Designing a nanobody against a DUF4325 domain-containing protein

The target is a DUF4325 domain-containing protein from Bacteroidota: MKNLILKDLVKNSSSNEEGMVLFNVFQEAYLNNTQILLEIGSDISMSSSFLNTSIGEFLDKYGFLKFKETVKIKGSENQFNRLNNYINKYKDLYIA

The binder starts as this nanobody: EVQLVESGGGVVQPGGSLRLSCAASGFPISSYILYWYRQAAGIERELIAAISLSGRTYYVDSVKGRFTISRDNSENTMYLQMNSLRAEDTGLYYCARLGFTYDSSTHIFELAVSWGQGTLVTVSS

This is the structural model for those sequences.
Amino acid sequence: MKNLILKDLVKNSSSNEEGMVLFNVFQEAYLNNTQILLEIGSDISMSSSFLNTSIGEFLDKYGFLKFKETVKIKGSENQFNRLNNYINKYKDLYIA
Amino acid sequence: EVQLVESGGGVVQPGGSLRLSCAASGFPISSYILYWYRQAAGIERELIAAISLSGRTYYVDSVKGRFTISRDNSENTMYLQMNSLRAEDTGLYYCARLGFTYDSSTHIFELAVSWGQGTLVTVSS
């Protein structure tokens, strides 16, 4: 388990470019069969653009099971609610 | 705490019907995709039906036309109506929720599948 802090990886968690940085971190962990714990920080918000190009891109490429096996997140209850809502709207790709 | 409790299984003759229930607590079912899985002896669990947040439904071919998934958001309960039951429908039936789980003491959340305990359906003559 490798502990990472979101602010060390991206500046604002607001753009497609920053989303792709986080995606590459997820992808590297997946390809190396390692797990990460990503700490978001309690005052950080994440845009839809950022989520689509990070978590969404990972789910498109590798699926939900591989994300579950690769990434744990540390954050506030508000950030939990945000990401949980995002994942539930994404779920049409999991029915198969 | 997220909990799912299945009920309504039993022994039934071929051609018969059963209605399974999945009572949920700790989360509103209106906010999640919910699933029914079944497991026959010696086989991996298989997805058989799903219902989306908006009420869209999915069925595998082997149950399509015979099984109907539904939910009652006011009772926080999902249902599976099983008609025209066959011997191959015998198995342990689970409801499931996929989503993040949150640990308020550690502030860690991760994707998980939450399962019920299962309810047994036996179709025999």

The target site combines a hydrophobic helical patch (F64, F67, F80, L83 and I87) with a strand and loop, K72 to S76, that offer backbone hydrogen bonds. Polar target residues, including E77, N84, N88, K91 and D92, border the patch. Numbering is sequential along each chain and follows no antibody scheme.

All structures and binding effects here are computed, not measured. Each step is compared with the baseline, the best design so far.

What does S31->T do in the binder's CDR1? Predicted binding is essentially unchanged, so the starting design remains the baseline. Both residues hydrogen-bond to target N88 through their backbone, which may explain why an added methyl group matters little.

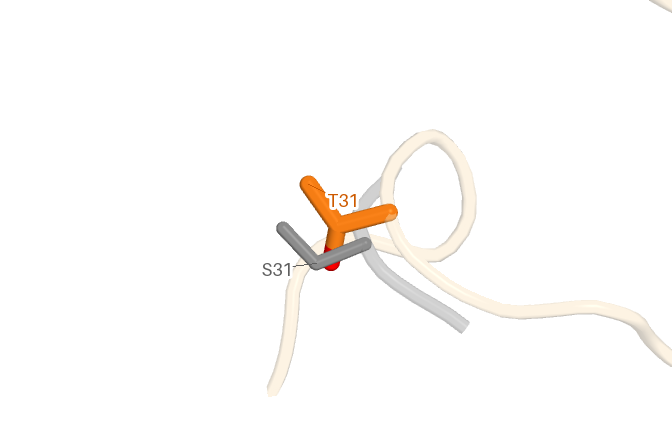
The binder's S31->T is shown alone, in a scheme that makes old side chains gray, new ones orange and any target residues blue. The close-ups each come from a single predicted structure, whose polar contacts are dashed; the text goes by what most predictions agree on, which may be fewer bonds.

How does F109->P fare in CDR3? Predicted affinity falls sharply. Binder F109 rests against target I73, G75, F80 and L83 and makes a backbone hydrogen bond with I73. The variant cannot be placed reliably, but proline lacks both the aromatic ring and the backbone NH, so it probably undermines packing and strand pairing together.

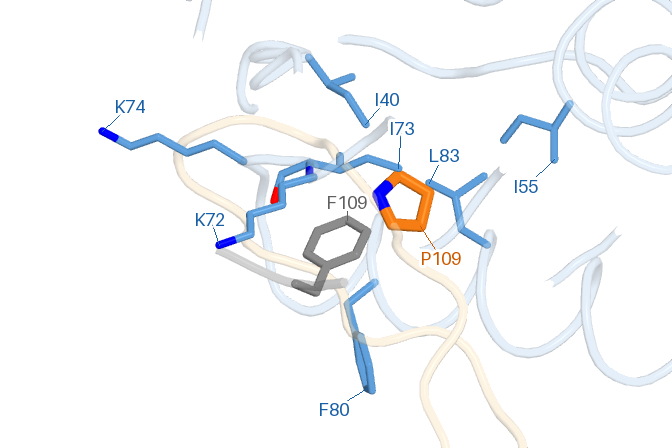
F109->P is laid onto the earlier pose, among target residues including I73, F80 and L83.

What follows from pairing Y102->E with E110->D? The modelled interface deteriorates. Binder Y102 lies against target S76, E77 and F80 and hydrogen-bonds to the E77 backbone, whereas glutamate keeps only the F80 contact. Binder D110 gains salt bridges to target K68 and K72, apparently too little compensation for losing the ring and placing an acid near E77.

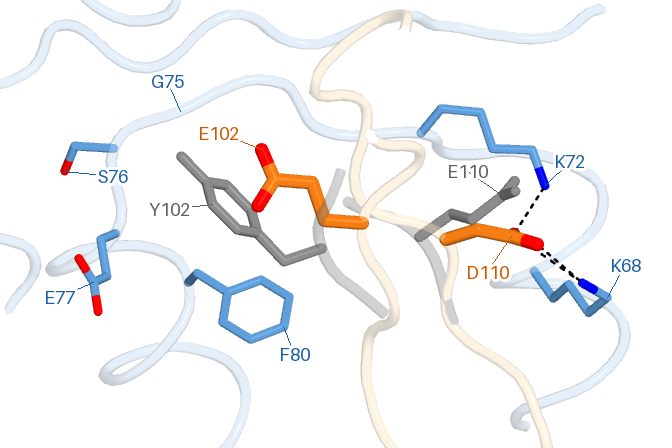
Y102->E and E110->D appear with target K68, K72, S76, E77 and F80.

And if E110->D comes with Y32->R? This is expected to be a weaker binder. Arginine still touches target N88 but loses the tyrosine's packing and hydrogen bond with N84, while binder D110 now only grazes target K68 and K72. Either change could be responsible.

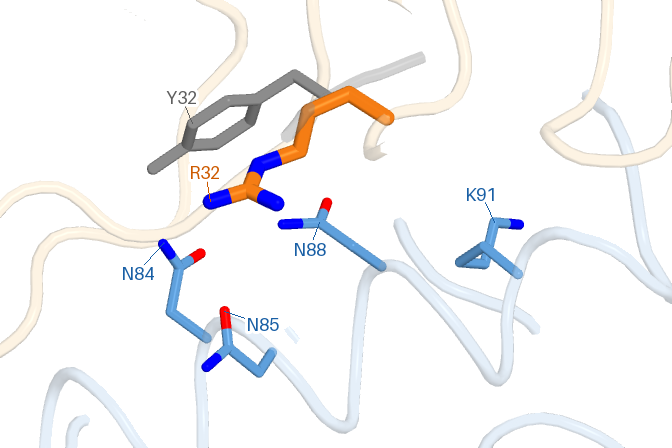
Y32->R is shown beside target N84, N85, N88 and K91.

What about Y32->P with G99->N? Predicted affinity stays about level, and the baseline stands. Proline gives up target N84 and sits against N88 and K91, while binder position 99 goes from slight contact to nothing lasting. The contacts do not explain why losing N84 is tolerated here.

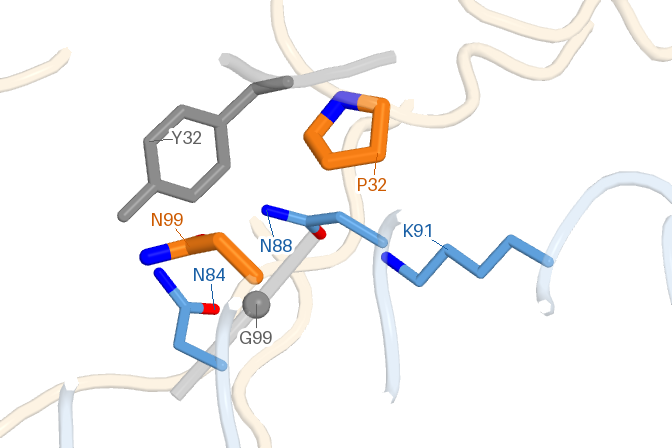
Y32->P and G99->N are drawn with target N84, N88 and K91.

Does trimming two side chains, through I33->V and H107->G, matter? Predicted binding is about the same, and neither change is kept. Valine preserves the contact with target K91, and glycine preserves the backbone hydrogen bond to target G75, suggesting that the histidine ring is dispensable.

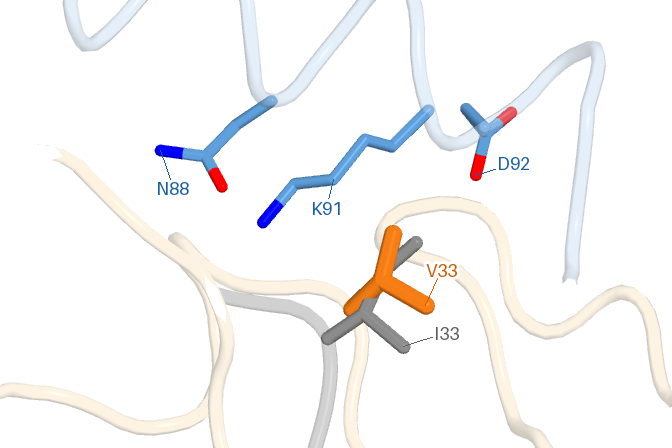
I33->V appears near target N88, K91 and D92.

What happens with A50->I in CDR2 and L98->F in CDR3? Predicted affinity rises greatly, and the pair enters the baseline. Like leucine, binder F98 touches target F64 and K91, but it reaches I87 in place of Y94. Binder I50 only brushes target I95, which alanine lay against, and the backbone of binder S31 gains a hydrogen bond to target N84. The ring plausibly fills the hydrophobic patch better, though neither change is tested alone.

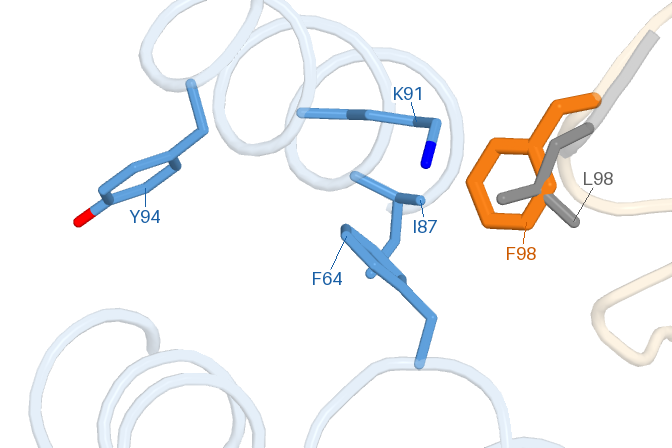
L98->F is shown with target F64, I87, K91 and Y94.

How does this baseline respond to S31->T and I50->N? Predicted binding is greatly reduced. Binder T31 loses the backbone bond to target N84, N50 makes no lasting contact, and binder I33 loses its hold on target N88 and I95. Since threonine was tolerated earlier, the polar residue at 50 is the likelier cause, but the background differs.

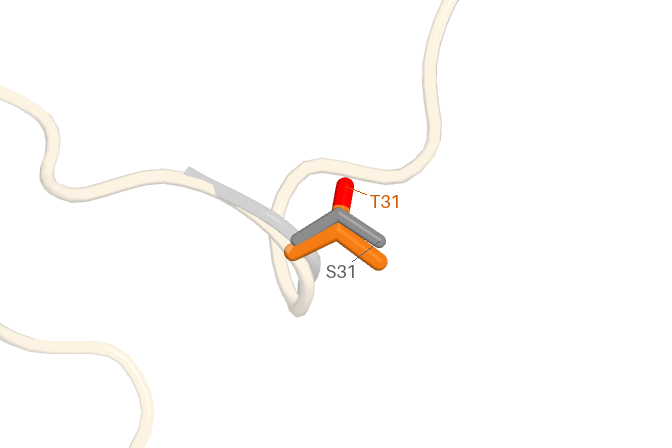
S31->T is shown alone, with the old binder laid onto the new pose.

What comes of combining S52->V, F98->I and I108->Y? The modelled interface deteriorates badly. Valine touches target K91 and D92 but loses serine's hydrogen bond to D92, and binder I98 keeps target F64 while losing I87 and K91. Binder Y108 meets target L37 and K74 just as isoleucine does, so suspicion falls mainly on the other changes.

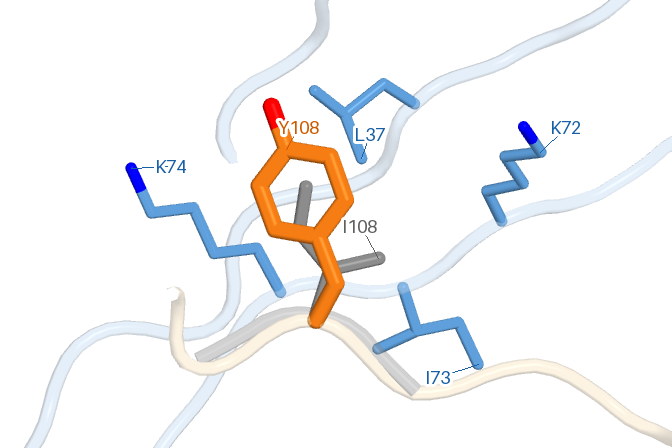
I108->Y appears with target L37, K72, I73 and K74.

What is the effect of S104->Y alone? Predicted binding is improved, and the change is carried forward. Serine has no stable partner, whereas tyrosine lies against target E77 and hydrogen-bonds to it. Its greater reach seems to extend the interface.

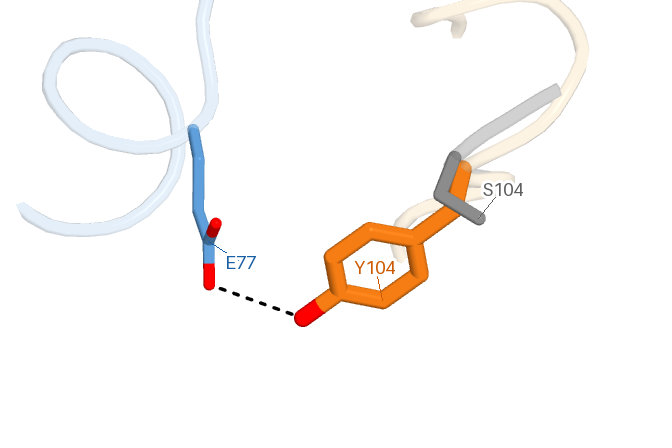
S104->Y is drawn beside target E77.

What if I33->L and T101->G accompany the reversal Y104->S? Predicted affinity falls. Serine gives up target E77, and binder L33 retains target N88 and K91 but loses D92 and I95. Binder position 101 hardly reaches target F80 either way. The reversal probably explains at least part of the decline.

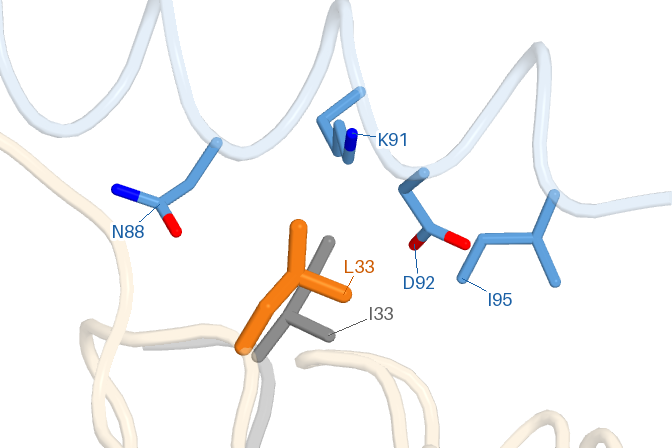
I33->L is shown with target N88, K91, D92 and I95.

How does Y104->R compare? Predicted binding is practically unchanged, so tyrosine stays. Arginine replaces the packing and hydrogen bond at target E77 with a salt bridge, apparently a comparable way to engage that acid.

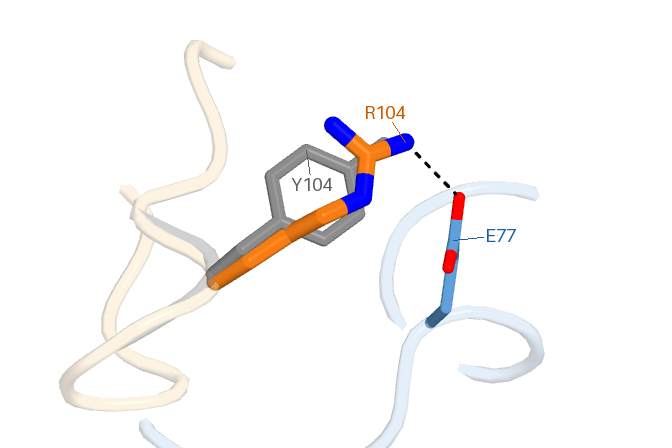
Y104->R appears beside target E77.

Where do S31->K, S52->G and H107->G lead? The result is expected to be a stronger binder and becomes the baseline. Binder position 31 remains marginal, G52 loses serine's hydrogen bond to target D92, and binder G107 keeps the backbone bond to target G75. Binder R56 gains contact with target I95. Glycine may let the loops settle differently, but the contacts offer no clear explanation.

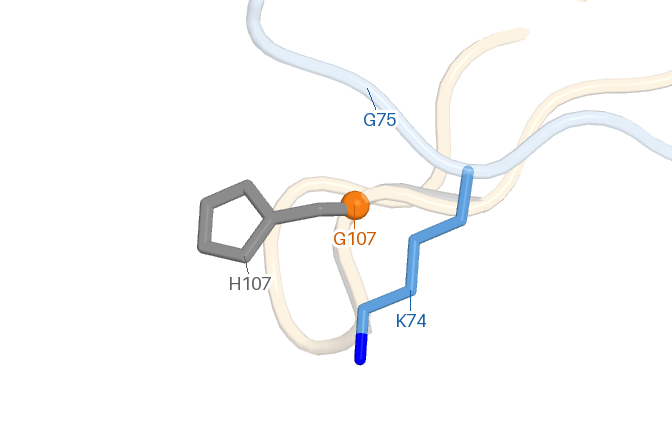
H107->G is drawn with target K74 and G75.

What do the bulkier T101->I, Y102->W and G107->Y bring? Predicted binding is reduced. Tryptophan covers the same target residues as tyrosine but loses its hydrogen bonds to the G75 and E77 backbone, and binder Y104 lets go of target E77. Binder positions 101 and 107 keep their contacts, which hints that the missing hydroxyl matters.

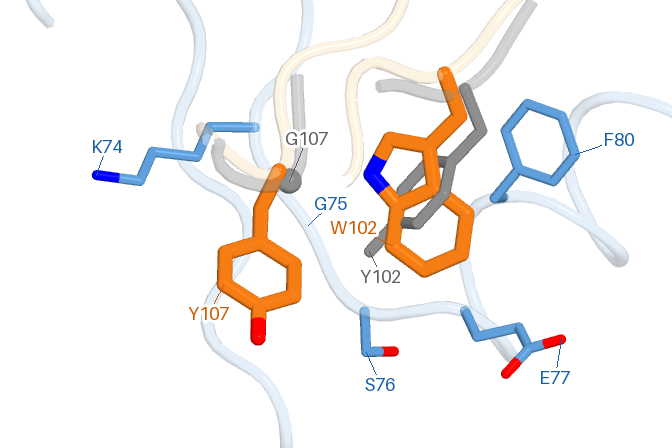
Y102->W and G107->Y appear with target K74, G75, S76, E77 and F80.

Does the reversal K31->S make a difference? Predicted affinity holds roughly steady, and the baseline keeps lysine. Both residues merely skim target N84 and N88, so the earlier gain probably comes from one or both glycines.

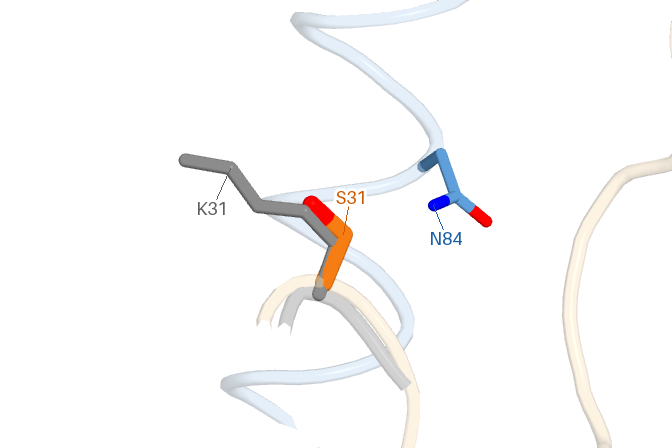
K31->S is shown near target N84.

What does Y102->R do near the target's acidic E77? Predicted affinity falls. Arginine forms a salt bridge with E77 and keeps the hydrogen bond to target G75 and the contact with F80. However, it loses tyrosine's packing on S76 and E77 and its bond to the E77 backbone. Binder Y104 and G107 also lose their hydrogen bonds, suggesting that Y102 helps position its neighbors.

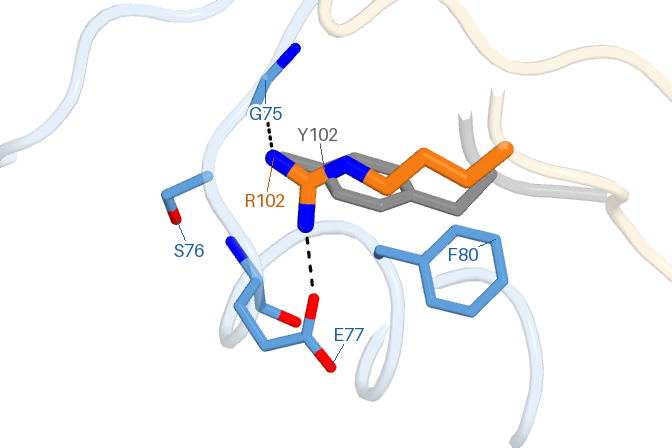
Y102->R is drawn with target G75, S76, E77 and F80.

How do S54->T, F98->Q and F100->V fare together? This is expected to be a much weaker binder. Binder F100 spans target F67, I73, F80, L83, N84 and I87, while valine reaches only F80 and N84 and loses the backbone bond to N84. Binder Q98 still touches target F64 and hydrogen-bonds to K91, and binder position 54 stays peripheral. Lost hydrophobic packing is the likely cause, although no change is isolated.

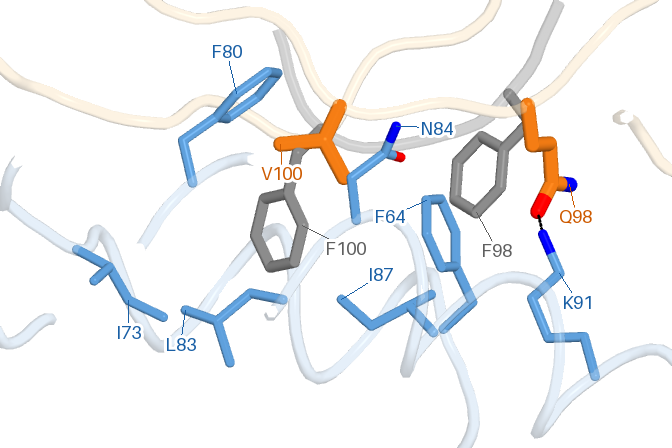
F100->V and F98->Q appear with target F64, I73, F80, L83, N84, I87 and K91.

The best design overall carries S31->K, A50->I, S52->G, L98->F, S104->Y and H107->G. Its interface is modelled with confidence, and its predicted binding is greatly improved over the start.

Its sequence is: EVQLVESGGGVVQPGGSLRLSCAASGFPISKYILYWYRQAAGIERELIAIIGLSGRTYYVDSVKGRFTISRDNSENTMYLQMNSLRAEDTGLYYCARFGFTYDYSTGIFELAVSWGQGTLVTVSS

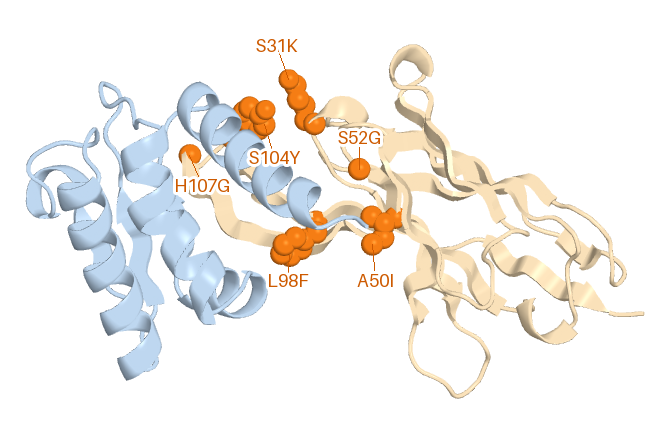
The final complex shows the target in pale blue and the binder in pale orange, with side chains that differ from the start as orange spheres.

Against this target, the predictions favor an aromatic CDR3, with binder F98, F100 and F109, supported by L111, covering the hydrophobic patch. They favor backbone pairing from binder positions 107 and 109 to target G75 and I73, with glycine sufficient at 107. Around target E77, the binder does best with tyrosine at 102 and a long hydrogen-bonding side chain, tyrosine or arginine, at 104. Binder I33 and I50 supply nonpolar contact with target I95, while binder position 31 accepts serine or lysine.

The predictions argue against proline at binder position 109 and against trading Y102 for a salt bridge. Less certainly, because these changes come in combinations, they also disfavor smaller side chains at 98 and 100 and a polar residue at 50.